A tyrosine on one of the target's helices formed the hub of this site, with several side chains of the starting binder gathered against it. Around it lay basic residues, another tyrosine and a small nonpolar patch. The target was RhaS, a helix-turn-helix transcriptional activator from Marinomonas spartinae, possibly a single domain of it, and the binder was a 74-residue miniprotein.

Target sequence: MGEGSVRVNQVPAVLTLPPVWQVSQVMSQTIMLVKRYIEENYRESINLDSLGGLVGLTRYSLAKQFRQQVGVSPYQYVCLVRIKNAQSLMKQGERPTDIASAVGFFDQSHLAKHFKRLCGVTPSQYREQFCKHV

Starting binder: NRSIKEQVKELMQLLEKNPKDFLEAAEFLADELEMQGGPDNWIRKSFYRIIRLAKAGNFEEVREQLKQILKALQ

Predicted starting complex, target first:
């Protein structure tokens, strides 16, 4: 009885981004390191001037290469990682008011805006459809 | 982080050199402004408009809008 989960396919990051496996075929070691850094540090403010310094690129050159190889800008990728982790926290029963700051968004309204943009549904709709649903 | 005024000046220089690179840099700045959170402000709204104009190829109006932002940031 999986009829209630038909809308799950409108949420996957893979459909709104180039397939990760296709991007990684052309992904330089430099961009892989930045991508991993974002994945490990998404809760904090991400400063591309600092990241560029670590890999020997200006912030502009880093952003351009990242978008070419990953398919989205570094900040868009930070947002994607934050939303993916917000979904995980929702499934664990975390309170909506605590999730935004826990994953690095400014507030719940900021999280909701990006959640709707990336997932196609509001956080409340997501919780109703995919969290605590039996 | 560099001030928004300095970033807008850099964008104006880039527009003159390479409009395609301008669009990428403008989208990056818009993403950065969006990641700050909070209510939409006049700068965010201006960059939504600038990106729309740039995608339409209307770089004369883009230049005018950037000048208006710099004037307002004085």
């Amino acid at each position: 009885m999986g009829e209630g989960s038909v809308r799950v396919n409108q949420v996957p990051a893979v459909l709104t981004l180039p397939p990760v496996w296709q991007v990684s075929q052309v992904m330089s070691q430099t961009i892989m390191l930045v991508k991993r850094y974002i994945e490990e540090n998404y809760r904090e403010s991400i400063n591309l001037d600092s990241l560029g310094g670590l890999v020997g690129l200006t912030r502009y050159s880093l952003a351009k290469q990242f978008r070419q190889q990953v398919g989205v800008s570094p900040y868009q990728y930070v947002c994607l990682v934050r939303i993916k982790n917000a979904q995980s926290l929702m499934k664990q029963g975390e309170r909506p008011t605590d999730i935004a700051s826990a994953v690095g968004f400014f507030d719940q309204s900021h999280l909701a805006k990006h959640f709707k943009r990336l997932c196609g549904v509001t956080p409340s709709q997501y919780r109703e459809q995919f969290c605590k649903h039996v | 982080n560099r001030s928004i005024k300095e970033q807008v000046k850099e964008l104006m220089q880039l527009l003159e050199k390479n409009p395609k690179d301008f669009l990428e840099a403008a989208e990056f700045l818009a993403d950065e402004l969006e990641m700050q959170g909070g209510p939409d402000n006049w700068i965010r709204k201006s960059f939504y408009r600038i990106i729309r104009l740039a995608k339409a190829g209307n770089f004369e109006e883009v230049r005018e809008q950037l000048k208006q932002i710099l004037k307002a940031l004085q």

Every structure and change in binding described here was computed, and none was measured.

The binder's second helix made most of the initial contacts. Its D31, E32 and M35 surrounded that central tyrosine, target Y75, while its A25 and F28 lay against target Y60 and A63. Binder D21, E32 and E34 formed salt bridges with target K64, R59 and K113, respectively. Each variant was built on the working design, the best so far, and compared with it.

## Variant 1: position 18

Swapping N to D at position 18 left the binder an equally good predicted partner for the target. Neither side chain made lasting contact from this loop, so the added charge apparently had nothing to pair with. The working design kept N18.

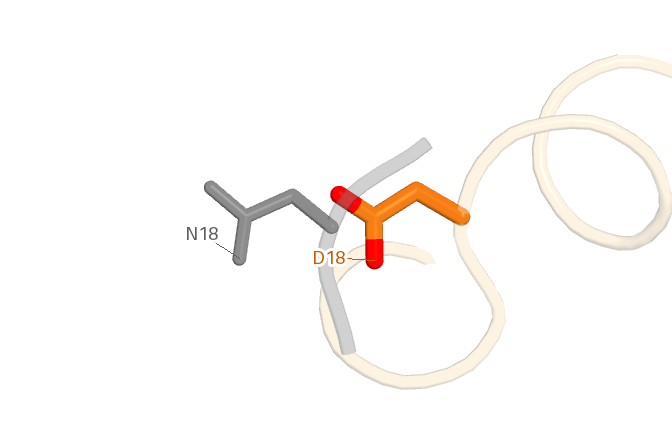
N to D at position 18, with the old side chain in gray and the new in orange; target residues, blue in these close-ups, are too distant to appear. Each close-up shows one of several predicted models, with close polar atoms joined by dashes; the text follows the consensus of the predictions, so the two can differ.

## Variant 2: position 29

L to D at position 29 improved predicted affinity. The leucine, on the second helix, had not engaged the target. The aspartate formed a salt bridge with target R59 and both hydrogen-bonded to and rested against target Y60. Binder F28 also reached Y60, although Q7 lost its hydrogen bond to R59. A carboxylate likely suited this spot because it could satisfy an arginine and a tyrosine together. D29 was carried forward.

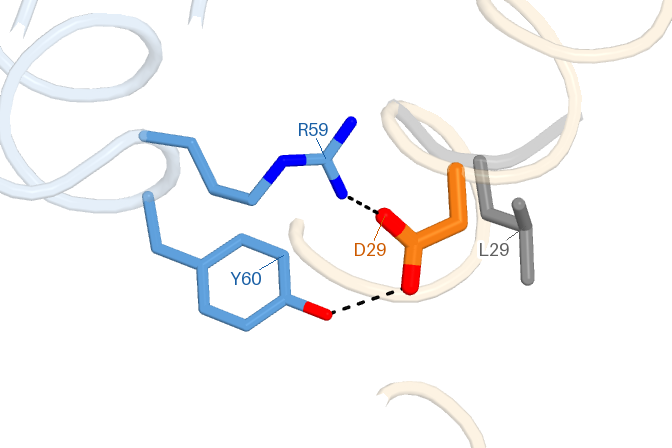
L to D at position 29, beside target R59 and Y60.

## Variant 3: position 31

With D to E at position 31, the model suggested tighter binding. In the working design, the aspartate had only leaned against target Y75. Glutamate preserved that contact and added hydrogen bonds to target S73 and Q76. Since the charge was unchanged, the benefit probably came from the reach of an extra methylene. E31 joined the working design.

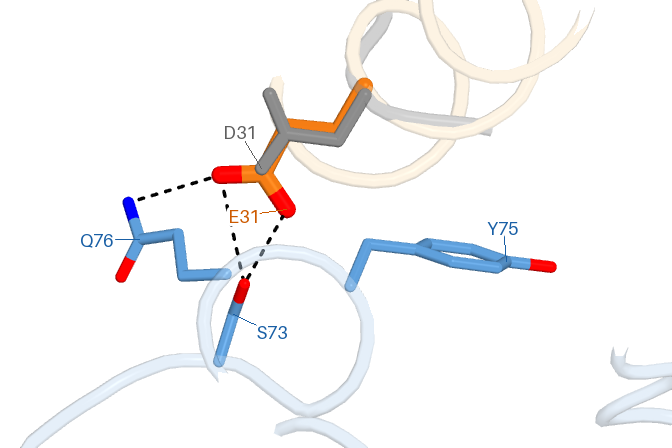
D to E at position 31, with target S73, Y75 and Q76.

## Variant 4: position 37

After G to Y at position 37, the binder showed a loss in predicted affinity. The loop glycine had grazed target F106 and H110, and the much larger tyrosine only skimmed F106. Binder E34 and P39 settled against H110, but E34 lost its backbone hydrogen bond there, and binder R44 approached the like-charged target K113. The ring seems to have disturbed its surroundings for little return. G37 stayed.

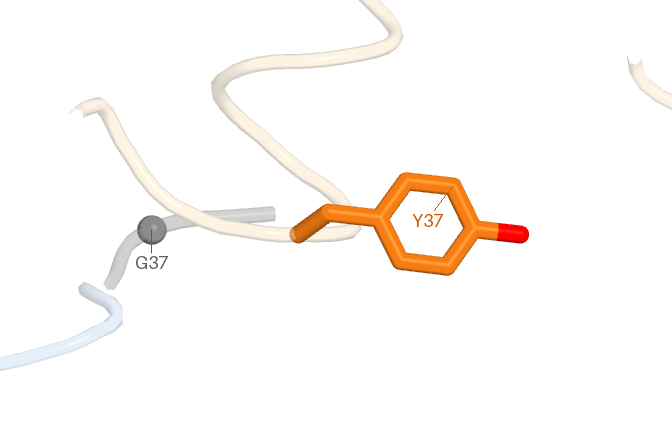
G to Y at position 37, with the old binder laid onto the new pose and no target residue near enough to draw.

## Variant 5: position 35

M to Q at position 35 made computed binding weaker. Methionine, on the second helix, had covered target Y75, V78 and C79. Glutamine held on to Y75 and hydrogen-bonded to target R82, but left the other two, while binder E34 lost a hydrogen bond to target H110. A polar amide was probably a poor cover for this nonpolar patch. M35 was retained.

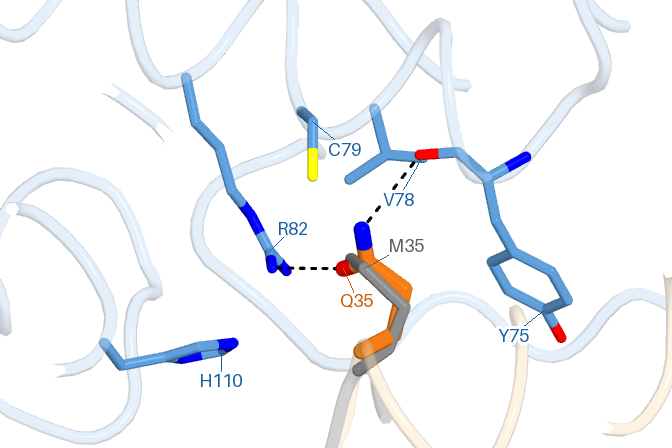
M to Q at position 35, among target Y75, V78, C79, R82 and H110.

## Variant 6: position 34

E to F at position 34 was predicted to bind far more loosely than the working design. Glutamate had hydrogen-bonded to target H110 and H114 and formed a salt bridge with target K113. Phenylalanine kept the backbone bond to H110 and lay against K113 and H114, but its ring could not replace the side chain's polar bonds, the likely source of the loss. E34 stayed.

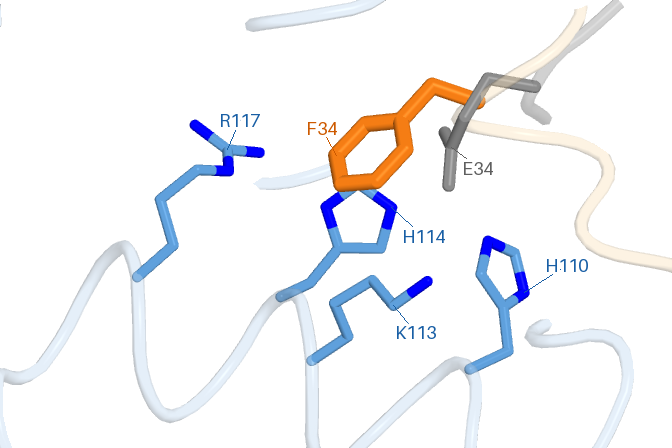
E to F at position 34, facing target H110, K113, H114 and R117.

## Variant 7: position 37

Swapping G to V at position 37 left a much weaker binder in the model. Valine lost even glycine's light touch on target F106 and H110. Binder E34 gave up a hydrogen bond to H110, and binder R44 again neared target K113. Taken with the tyrosine result, this suggested that the loop needed glycine's small size or backbone freedom, and G37 was kept.

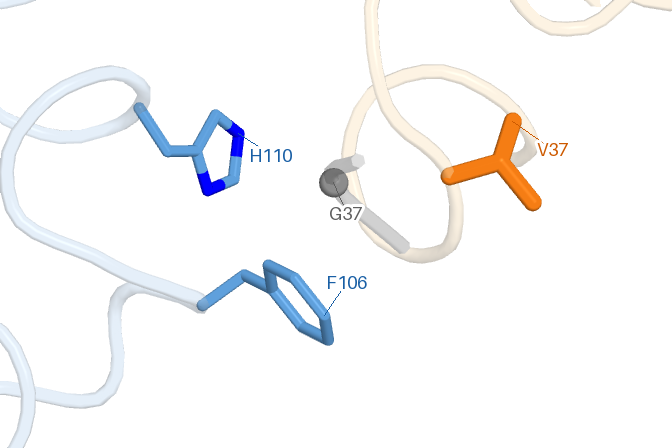
G to V at position 37, near target F106 and H110.

## Variant 8: positions 24 and 32

E to D at position 24, together with E to D at position 32, weakened predicted affinity. Both substitutions shortened acids on the second helix. Position 24 lost a faint contact with target K64. Position 32 kept its hold on target Y75 but lost the salt bridge to target R59, which paired with binder E10 instead. That shorter reach may explain the decline, though neither substitution was tested alone. Both glutamates remained.

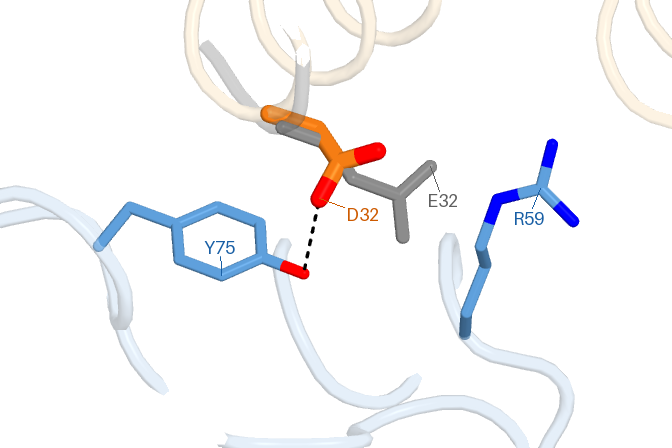
E to D at position 32, with target R59 and Y75.

## Variant 9: position 35

With M to I at position 35, the model pointed to poorer binding. Isoleucine touched the same target residues, Y75, V78 and C79, so the contacts explained little. Binder P39 gained contact with target F106, while E34 lost a hydrogen bond to target H110, as it had with glutamine. Methionine may have fitted best by being both nonpolar and flexible, and it stayed.

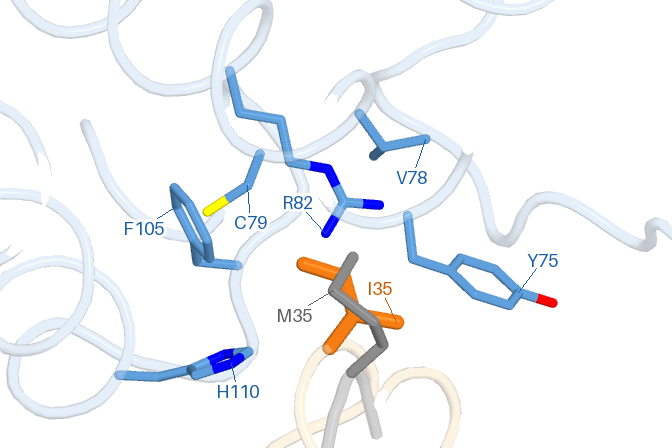
M to I at position 35, with target Y75, V78, C79 and their neighbors.

## Variant 10: positions 14 and 25

After L to I at position 14 and A to F at position 25, the binder showed a gain in predicted affinity. On the first helix, I14 reached target Y60, which leucine had not. On the second, F25 extended alanine's contact with Y60 to target K64. Binder F28 moved from target L48, R59 and Y60 toward K64 and S73, and binder E24 gained a salt bridge with target R67. Fuller nonpolar cover around Y60 plausibly helped, but the credit could not be divided. Both substitutions were carried forward.

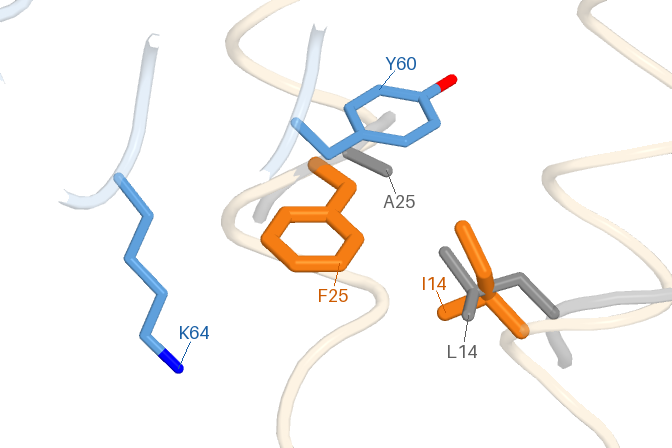
A to F at position 25 and L to I at position 14, beside target Y60 and K64.

## Variant 11: position 32

E to H at position 32 made modelled binding weaker. Glutamate had paired with target R59, hydrogen-bonded to target Y75 and the backbone of L48, and lain against N47 and Y75. Histidine merely rested on Y75, and binder F28 and E34 also lost contacts. Binder E10 again picked up R59, apparently without making up the difference. The position seemed to need a long acid, and E32 stayed.

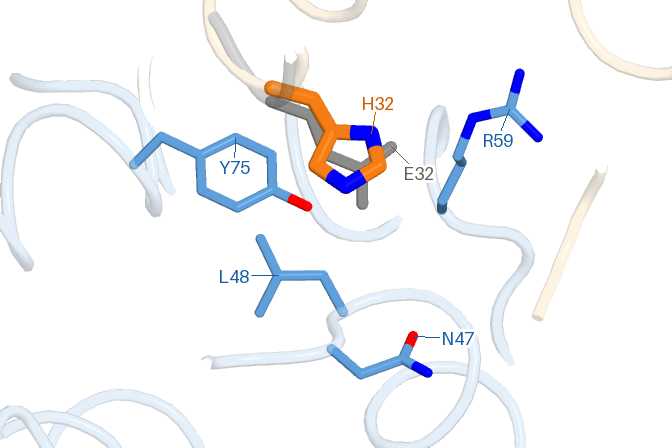
E to H at position 32, among target N47, L48, R59 and Y75.

## Variant 12: positions 28 and 31

F to D at position 28, combined with E to D at position 31, came out far looser in the prediction. F28 had spanned target A63, K64, R67 and S73. Aspartate traded these contacts for one with target L48 and a salt bridge to R67, which binder E24 lost. D31 dropped the hydrogen bonds to target S73 and Q76, and binder D29 parted from target Y60. Variant 3 had already favored E31, so the loss could not be assigned to position 28 alone. Neither substitution was kept.

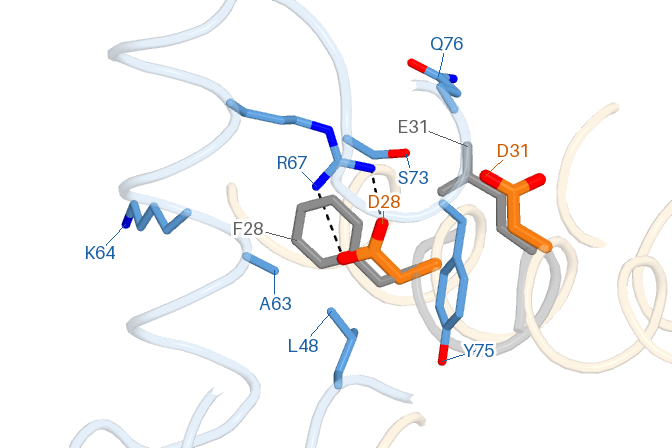
F to D at position 28 and E to D at position 31, with target residues including A63, R67, S73 and Q76.

## Variant 13: position 31

Swapping E to R at position 31 left a far weaker predicted binder. Glutamate had bonded to target S73 and Q76 and leaned on Y75. The arginine variant could not be placed reliably on the target, so its contacts were unknown. A bulky positive group may have been unwelcome on this basic surface. E31 remained.

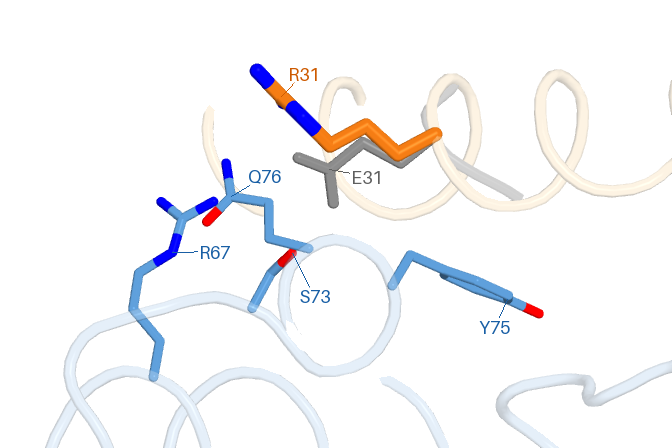
E to R at position 31, with the variant laid onto the earlier design's pose near target R67, S73, Y75 and Q76.

## Variant 14: position 7

Q to F at position 7 improved computed affinity. By this stage the glutamine, on the first helix, only brushed target R59 and Y60. Phenylalanine lay against R59, and binder E10 formed a salt bridge with that arginine while D29 and E32 kept theirs. Aromatic faces pair well with arginine, which may account for the gain. F7 entered the working design.

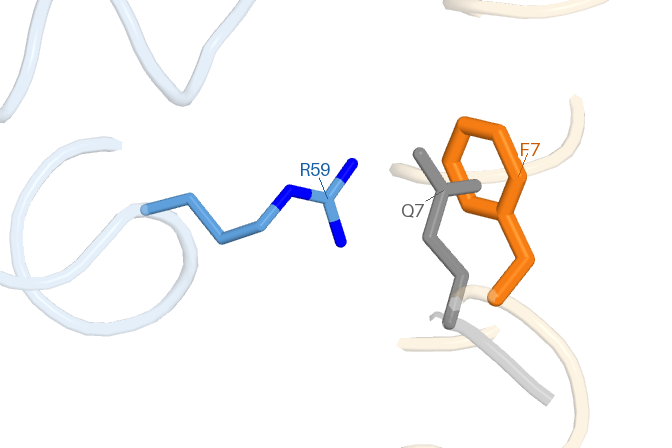
Q to F at position 7, beside target R59.

## Variant 15: position 29

With D to S at position 29, the model suggested worse binding. Aspartate's salt bridge to target R59 and hydrogen bond to target Y60 gave way to glancing contacts. Serine was polar but short and neutral, which supported the inference that the carboxylate itself mattered. D29 stayed.

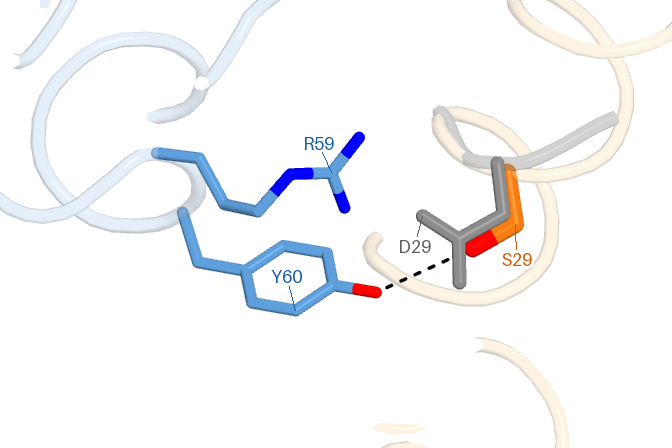
D to S at position 29, with target R59 and Y60.

## Variant 16: position 11

After L to H at position 11, the binder showed a large loss in predicted affinity. Both residues only grazed target Y60 from the first helix. Yet binder F7 and E10 lost hold of target R59, and binder E24 exchanged its salt bridge with target R67 for contact with K64. Leucine may have braced the binder's helices in a way the polar histidine could not. L11 was retained.

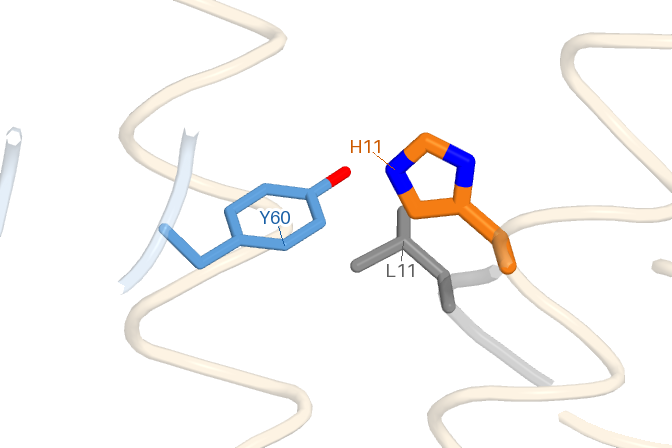
L to H at position 11, near target Y60.

## Variant 17: positions 7 and 38

F to Q at position 7, with G to W at position 38, made predicted binding much weaker. Q7 lost contact with target R59, as did binder E10. The loop glycine had brushed target F106, whereas tryptophan found no lasting partner. Binder F25 also left target K64, and E31 left target Y75. Undoing variant 14 likely contributed, and the tryptophan's share was not isolated. F7 and G38 stayed.

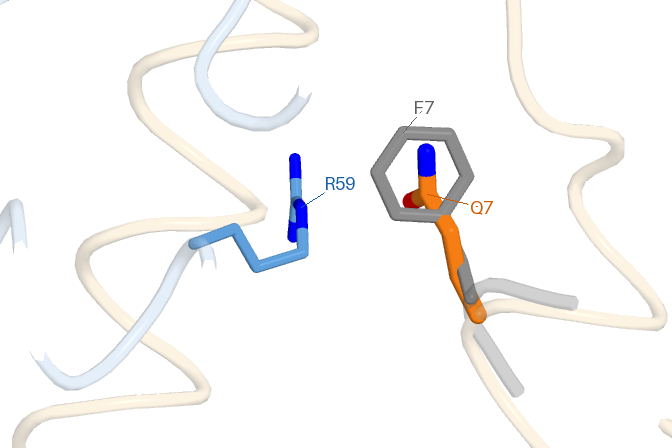
F to Q at position 7, beside target R59.

## Variant 18: position 31

E to T at position 31 was predicted to be far looser than the working design. Threonine still touched target Y75 but made no hydrogen bonds to target S73 or Q76. Binder E32 and E34 also lost hydrogen bonds, to target L48 and H110. With aspartate, arginine and threonine all faring worse, both length and negative charge appeared to matter. E31 was kept.

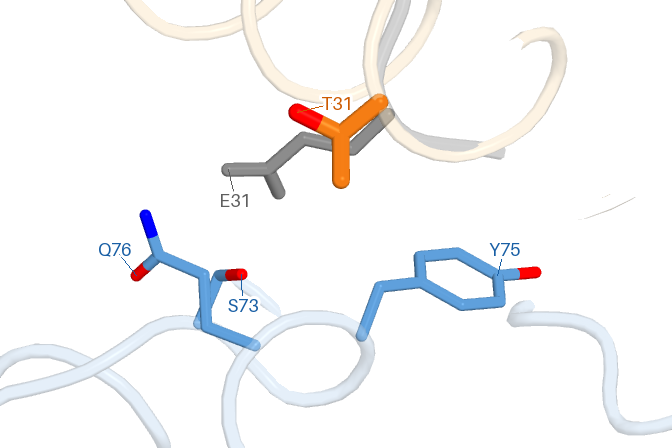
E to T at position 31, with target S73, Y75 and Q76.

## What the predictions favored

The best design was variant 14, which carried F7, I14, F25, D29 and E31. It was predicted to bind far better than the start, with a confidently modelled interface.

Final binder: NRSIKEFVKELMQILEKNPKDFLEFAEFDAEELEMQGGPDNWIRKSFYRIIRLAKAGNFEEVREQLKQILKALQ

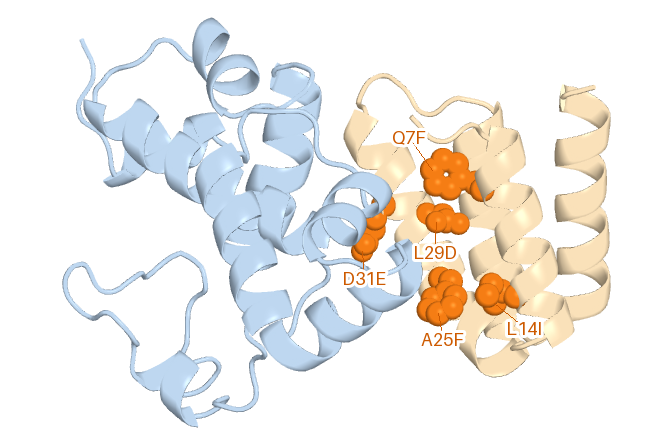
The whole final complex, with the target in pale blue, the binder in pale orange and side chains that differ from the start as orange spheres.

The predictions favored acids of the right reach along the binder's second helix: D29 for target R59 and Y60, E31 for S73 and Q76, E32 for R59 and Y75, and E34 for H110, K113 and H114. Binder E10, D21 and E24 added salt bridges to target R59, K64 and R67.

They also favored nonpolar cover beside those charges: an aromatic ring at binder position 7 against target R59, I14 and F25 as a pair around target Y60, and flexible M35 over target Y75, V78 and C79. Binder F28 spanned target A63 to S73, though it was never changed alone.

They disfavored shortening or neutralizing the acids at binder positions 29, 31, 32 and 34, placing a positive charge at 31, and putting a polar or branched residue at 35. They likewise argued against histidine in place of L11 and bulk in place of G37, even though those two residues hardly touched the target.